Researcher: The target is cofilin, with this sequence: MSRSGVGLASDCVTTFEELKLRKSSRFIIYKLNDHRTEIIVEKSSPETDYEKFLEELPENDCRWAVYDFGYKLSEGEGDRNKIVFISWAPDNAPIRSKMTYASSKDALRRAFNGIGAEIQGTDYAEVSYEALLDKVTRK

The starting design is a 68-residue minibinder: DSYEDFFRRNFPNEDAFADFLEEVLDEEDDLTELVRDFTEYMLENYRGRRPFRRRLRRIRREAIRRLQ

In silico complex, binder last:
């Protein structure tokens, strides 16, 4: 168990709980504040179009995200949802940003109960709809 | 894990990573705790070659010293 000096803004967990329990949003974007002292909620959105979620992940900087991912396993089965924790560290992000996000992840991740899958992406293909589908269906 | 992935994705070898950590320690006072934590994690969880592990221990000692 690693300890980070980074804190969590008061709404990080409450926004996650609203997604988990009330289904009021489909995804949440988290980031470090400018001083790298605190993780904050950048955006919470009910948007169901997965491609519009990907537009929220910047090409040149890191983020974390939580996505309430809906899917079907096969014909005849009902809809399923799993909450996916996403670590976004694109190749074009500043190296010190990638370092800081890598070290701060546990502070955020350990605050969340009910994460059904985790994925790290360095490009949009690694966090595509198909990539998340593969992760949540486990082979 | 995120620490090892950061190393593997961004550096061609262990010496390049150690060089980077030394640079951050020298240049970024506000990242000294981060350098301590990164080296501590890598020493506990990453099985590196003996010279690399010695460099990490030295870097970690210097980070700890600066935080006192």
């Amino acid at each position: 168990m690693s300890r980070s000096g980074v804190g969590l803004a008061s709404d990080c967990v409450t926004t996650f709980e609203e997604l988990k329990l009330r289904k009021s949003s489909r995804f949440i974007i988290y980031k470090l504040n400018d001083h790298r002292t605190e993780i904050i909620v950048e955006k919470s959105s009910p948007e169901t179009d997965y491609e519009k979620f990907l537009e929220e992940l910047p090409e040149n900087d890191c983020r974390w995200a939580v996505y309430d991912f809906g899917y079907k396993l096969s014909e005849g089965e009902g809809d399923r949802n799993k909450i996916v924790f996403i670590s976004w560290a694109p190749d074009n992000a500043p190296i010190r940003s990638k370092m800081t996000y890598a070290s701060s992840k546990d502070a955020l991740r350990r605050a969340f109960n009910g994460i059904g899958a985790e994925i790290q992406g360095t490009d949009y293909a690694e966090v595509s709809y198909e990539a998340l589908l593969d992760k949540v269906t486990r082979k | 894990d995120s620490y090892e992935d950061f190393f593997r994705r961004n550096f061609p070898n262990e010496d390049a990573f150690a060089d980077f950590l030394e640079e951050v320690l020298d240049e970024e006072d506000d990242l000294t705790e981060l350098v301590r934590d990164f080296t501590e994690y890598m020493l506990e969880n990453y099985r590196g070659r003996r010279p690399f592990r010695r460099r990490l221990r030295r870097i970690r000692r210097e980070a700890i010293r600066r935080l006192q």

How does it sit?

Modeller: Every structure and binding outcome here is computed rather than measured. The binder gathers around cofilin's helical stretch from Ile95 to Lys105. Its Phe6, Phe20, Leu34 and Phe38 surround cofilin's Met99, while its Glu27 and Glu28 form salt bridges with cofilin's Arg96.

Researcher: In binder helix 2, Phe20 rests against cofilin's Ile95 and Met99. Should I expect F20M to boost binding?

Modeller: No, expect a decline. Methionine keeps the Met99 contact but loses Ile95, suggesting that the broad ring spans this hydrophobic patch better.

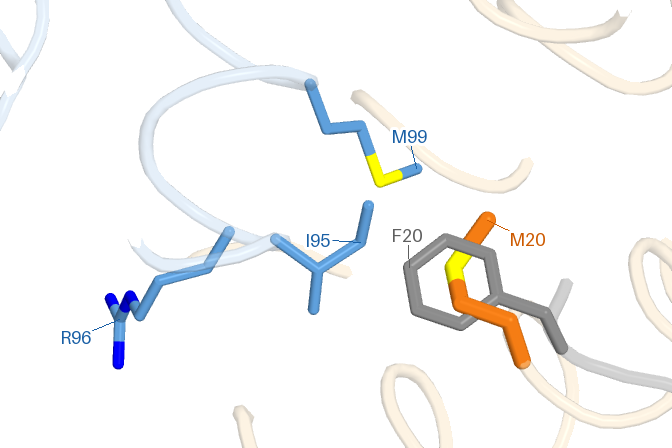
F20M beside cofilin's Ile95, Arg96 and Met99, with the old side chain gray, the new one orange and target residues blue. Each close-up shows one of several predicted models, with close polar atoms joined by dashes; the description keeps to bonds found in a majority of the models.

Researcher: The binder's Arg9 hydrogen-bonds to cofilin's Thr122 and pairs with Glu126, while its Phe38 meets cofilin's Met99 and Ser103. Does R9H+F38V reduce affinity?

Modeller: Yes, it reduces predicted affinity, and no reliable pose emerges. Losing either the long cation or the ring could be responsible.

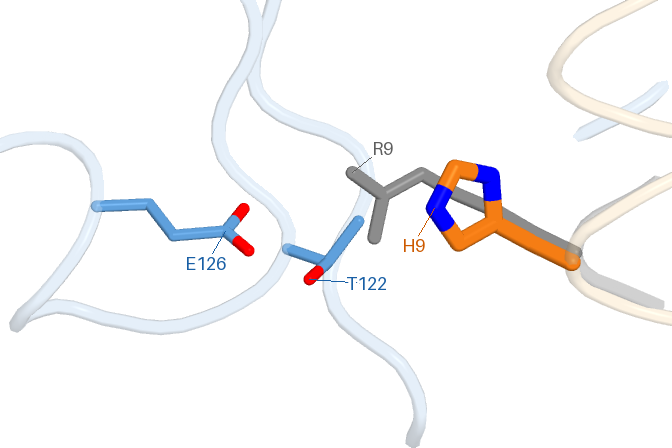
R9H laid onto the earlier pose, near cofilin's Thr122 and Glu126.

Researcher: Phe11, in a binder loop, touches cofilin's Ile95; binder Glu33 has no lasting contact. Does F11I+E33A weaken or strengthen binding?

Modeller: It greatly weakens predicted binding. The mutant cannot be placed with confidence. Losing the ring beside Ile95 may matter, but neither change is isolated.

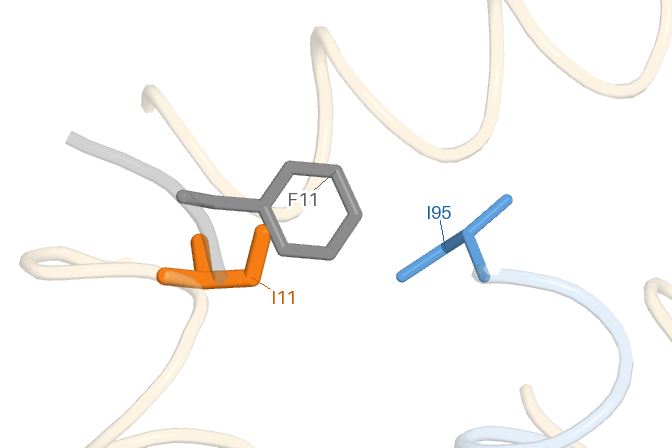
F11I beside cofilin's Ile95.

Researcher: Glu23 in binder helix 2 grazes cofilin's Arg96. True or false: E23K binds less tightly than the incumbent, our best design so far.

Modeller: True, it is predicted to bind less tightly. Lysine finds no stable partner, and its positive charge may be unwelcome near Arg96.

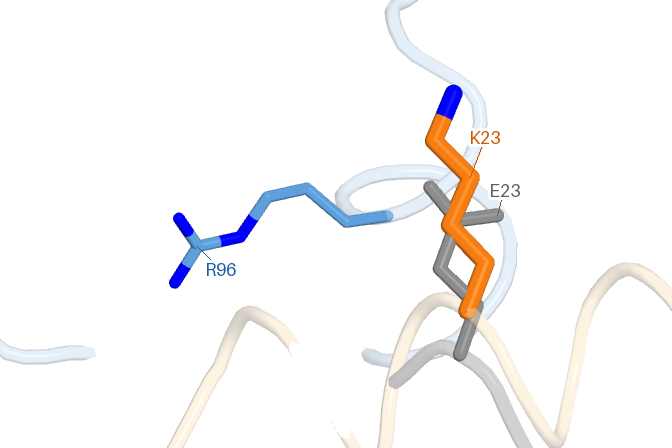
E23K near cofilin's Arg96.

Researcher: Leu31 in binder helix 3 leans on cofilin's Arg96. Should the L31V mutant bind worse than the incumbent?

Modeller: Yes, worse by prediction. Valine loses that contact, probably because it is too short to reach.

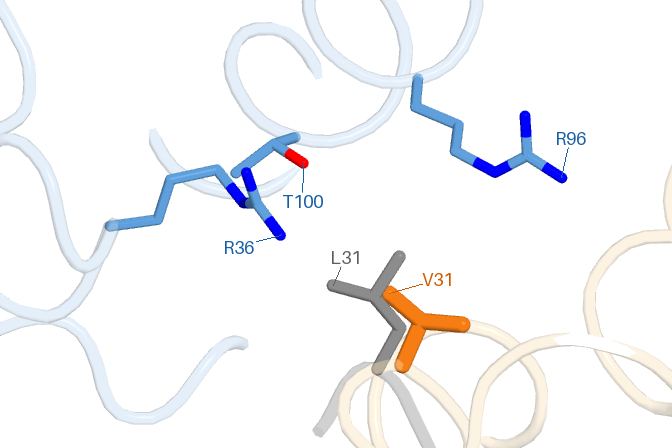
L31V with cofilin's Arg36, Arg96 and Thr100.

Researcher: Binder Glu23 skims cofilin's Arg96, and loop residue Glu28 forms a salt bridge with it. Is E23Y+E28R predicted to be the better binder?

Modeller: No, predicted far worse, with no dependable pose. Reversing the charge beside Arg96 is a plausible cause, though the tyrosine could contribute.

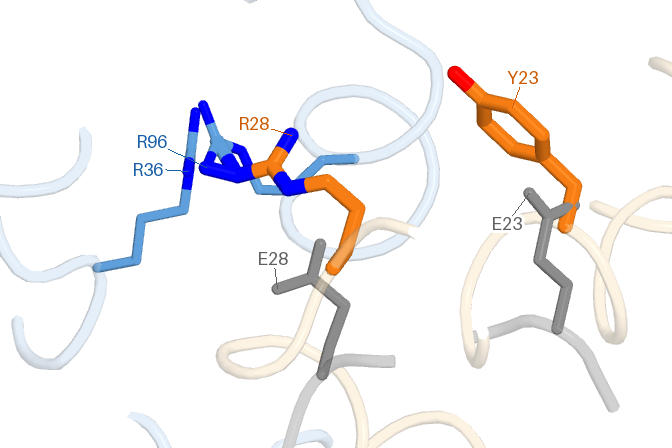
E23Y+E28R near cofilin's Arg36 and Arg96.

Researcher: Ser2 in binder helix 1 hydrogen-bonds to the backbone of cofilin's Ala102 and touches Lys105. Should I expect S2Y to boost binding?

Modeller: No, expect a steep decline. The placement becomes uncertain; tyrosine probably cannot fit where the small serine makes its hydrogen bond.

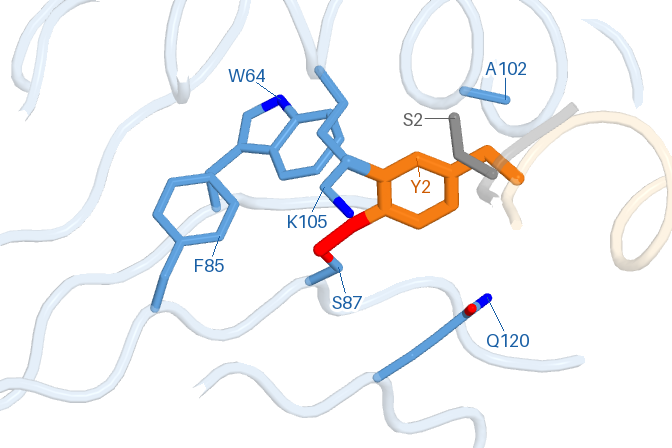
S2Y among cofilin's Trp64, Phe85, Ala102 and Lys105.

Researcher: Returning to binder Phe20, over cofilin's Ile95 and Met99, does F20D reduce affinity?

Modeller: Yes, computed affinity falls. Aspartate touches only Ile95 and the pose shifts, separating binder Arg9 from cofilin's Glu126 and binder Asn10 from Ile95. As with methionine, the patch seems poorly covered, and now a charge lies against it.

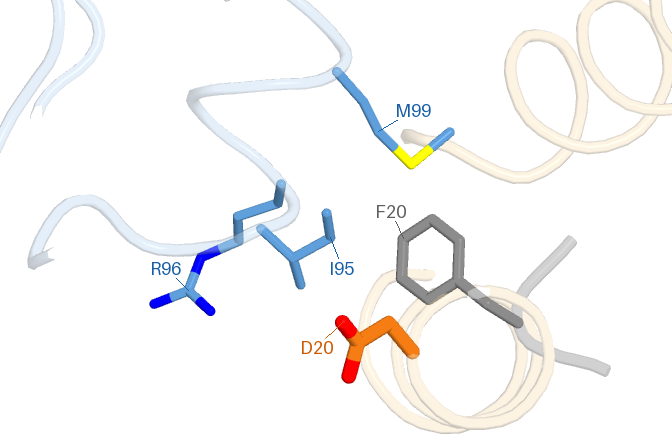
F20D beside cofilin's Ile95, Arg96 and Met99.

Researcher: Tyr3 in binder helix 1 lies against cofilin's Ser103 and hydrogen-bonds to its backbone. Does Y3F weaken or strengthen binding?

Modeller: It weakens modelled binding. Phenylalanine contacts cofilin's Ala102 and Ser103 but lacks the hydrogen bond, so the hydroxyl appears useful here.

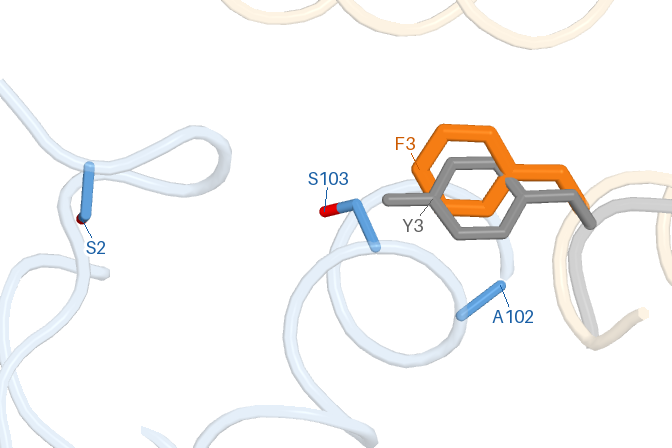
Y3F with cofilin's Ser2, Ala102 and Ser103.

Researcher: In the same helix, Asn10 touches cofilin's Ile95 and hydrogen-bonds to Lys98. True or false: N10A binds less tightly than the incumbent.

Modeller: True, far less tightly in the prediction, with no trustworthy pose. Alanine's side chain cannot hydrogen-bond, which suggests the amide helps anchor this helix.

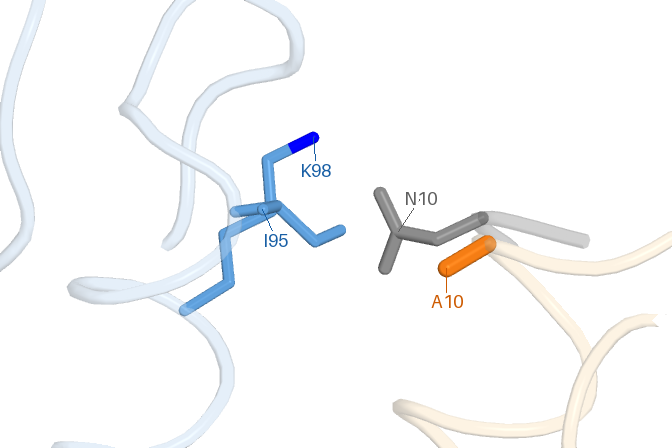
N10A beside cofilin's Ile95 and Lys98.

Researcher: Met42 in binder helix 3 has no consistent contact with cofilin. Should M42F bind worse than the incumbent?

Modeller: No, it is expected to bind better, and M42F is carried forward. Phenylalanine makes no lasting contact either, so the interface contacts do not explain the gain.

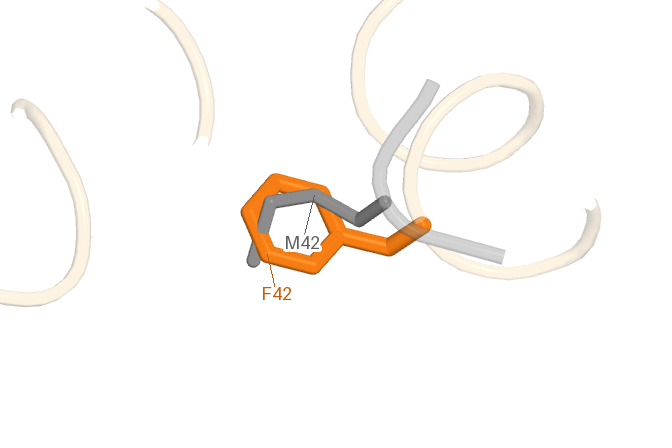
M42F, with no cofilin residue close enough to draw.

Researcher: Leu34, also in helix 3, sits against cofilin's Met99 and Thr100. Is L34I predicted to be the better binder?

Modeller: Yes, predicted far better, so it joins M42F in the incumbent. Isoleucine keeps those contacts and adds cofilin's Ser103. Binder Val24 now meets Met99, and binder Ser2 recovers its starting contact with cofilin's Lys105. Branching nearer the backbone may seat the helices more snugly.

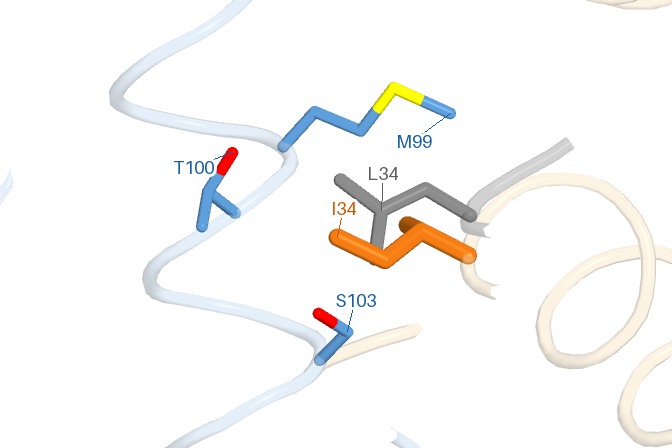
L34I against cofilin's Met99, Thr100 and Ser103.

Researcher: Along that binder helix, Glu33 brushes cofilin's Arg3 and Gly5, while Glu40 has no regular partner. Should I expect E33K+E40P to boost binding?

Modeller: No, expect a decline. Neither new residue holds a contact. Cofilin's Arg96 trades binder Glu28 for Glu23, and binder Asp37 touches cofilin's Ser4 but loses its hydrogen bond there. Proline may distort the helix, or lysine may repel Arg3.

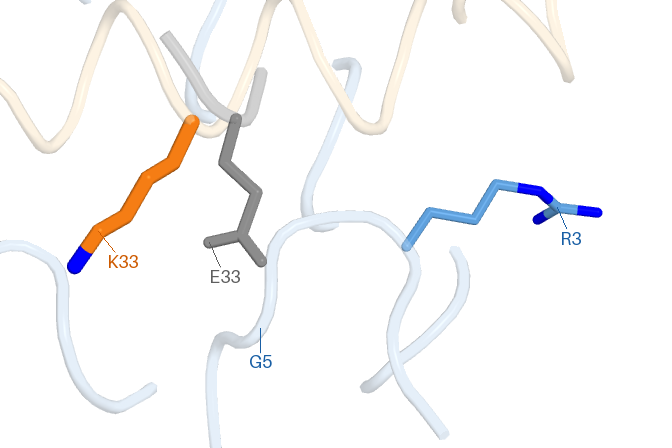
E33K near cofilin's Arg3 and Gly5.

Researcher: With binder Glu40 making no stable contact, does E40R alone reduce affinity?

Modeller: No, predicted affinity stays about the same, and the incumbent remains. Arginine also finds no partner, which may be why the charge reversal is tolerated.

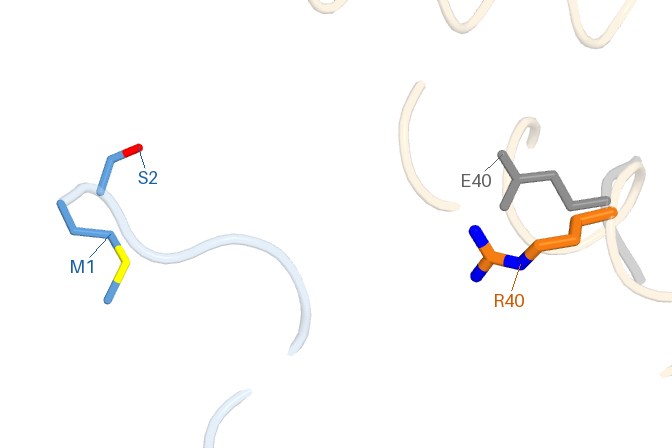
E40R with cofilin's Met1 and Ser2.

Researcher: Binder Glu28 and Leu31 both press against cofilin's Arg96, the glutamate also forming a salt bridge. Does E28D+L31Y weaken or strengthen binding?

Modeller: It strengthens predicted binding, and both changes are kept. Aspartate retains the salt bridge, and tyrosine reaches cofilin's Arg36, Arg96 and Met99, although binder Ile34 leaves Ser103. The ring's wider coverage may help, but neither change can be credited alone.

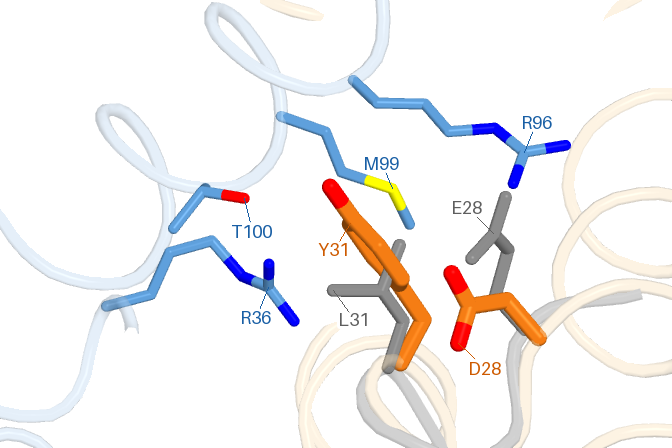
E28D+L31Y with cofilin's Arg36, Arg96, Met99 and Thr100.

Researcher: Binder Tyr31 now spans cofilin's Arg36, Arg96 and Met99. True or false: Y31W binds less tightly than the incumbent.

Modeller: True, by prediction. Tryptophan exchanges Arg36 for cofilin's Thr100. Binder Glu44 gains a salt bridge to cofilin's Arg3, but binder Asp28 and Asp30 lose theirs to Arg96 and Arg36. The larger ring may displace those arginines.

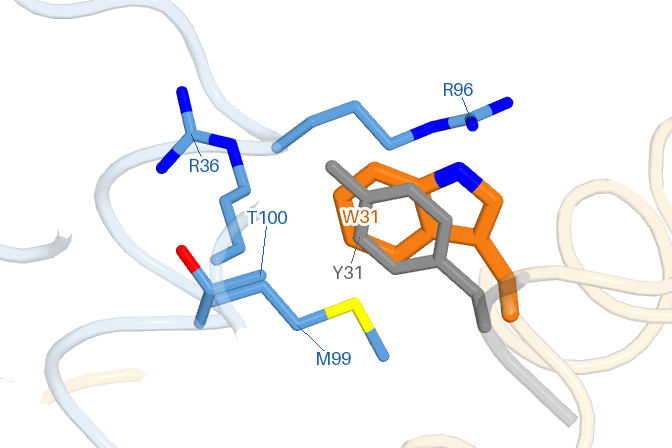
Y31W among cofilin's Arg36, Arg96, Met99 and Thr100.

Researcher: In the incumbent, Tyr3 simply rests on cofilin's Ser103. Should Y3S bind worse?

Modeller: Yes, it is expected to bind far worse. Serine only grazes cofilin's Ala102, although binder Phe38 picks up Ser103. Given the milder loss with Y3F earlier, the ring itself probably matters.

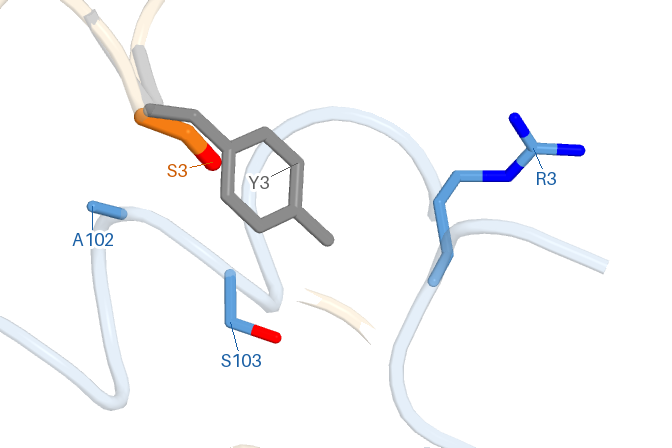
Y3S near cofilin's Arg3, Ala102 and Ser103.

Researcher: Binder Phe11 now makes only glancing contact with cofilin's Ile95. Is F11D predicted to be the better binder?

Modeller: No, predicted far worse. Aspartate holds no contact, cofilin's Ala102 loses its hydrogen bond with binder Ser2 and its packing with Phe6, and the binder's Asp28 salt bridge breaks. Such scattered losses suggest the ring supports the binder's shape, which would also fit F11I+E33A.

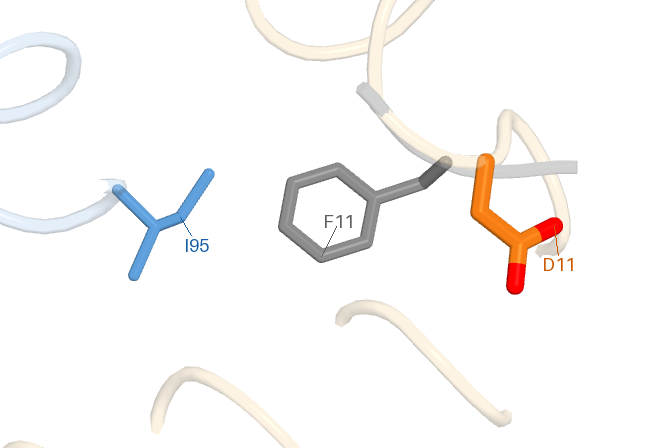
F11D beside cofilin's Ile95.

Researcher: Which design comes out best overall?

Modeller: The one carrying E28D+L31Y+L34I+M42F, predicted to bind far better than the start, with a confidently modelled interface. Its sequence is: DSYEDFFRRNFPNEDAFADFLEEVLDEDDDYTEIVRDFTEYFLENYRGRRPFRRRLRRIRREAIRRLQ

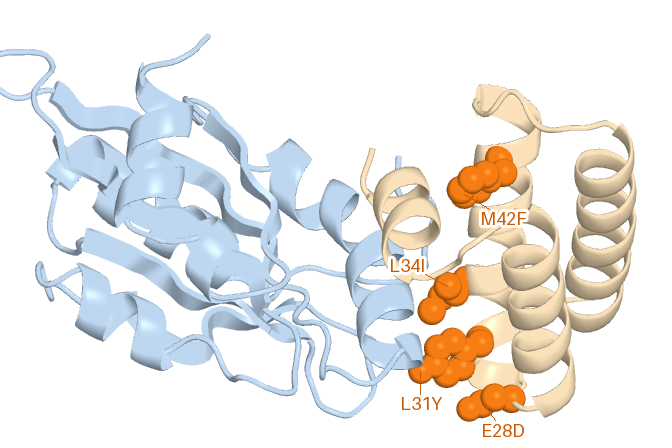
The final complex, with cofilin pale blue, the binder pale orange and side chains that differ from the start as orange spheres.

Researcher: What does cofilin want from a binder?

Modeller: The predictions favor hydrophobic cover over its Ile95, Met99 and Thr100, supplied by binder Phe6, Phe20, Val24, Ile34 and Phe38. They prefer a ring at position 20 and isoleucine over leucine at 34.

Along binder helix 1, they favor a small hydrogen-bonding Ser2 at cofilin's Ala102, aromatic Tyr3 on its Ser103, and the Asn10 amide at its Lys98. Binder Arg9 pairs with cofilin's Glu126, though its contribution is not isolated. Around cofilin's Arg96 and Arg36, the favored arrangement is the binder's acidic Glu27, Asp28 and Asp30 together with Tyr31. Binder Phe11 and Phe42 are also preferred, despite little or no direct contact.

The predictions argue against positive charge near cofilin's Arg96 and, in the binder, against bulk at position 2, aspartate at 11 or 20, and a side chain at 31 as short as valine or as large as tryptophan.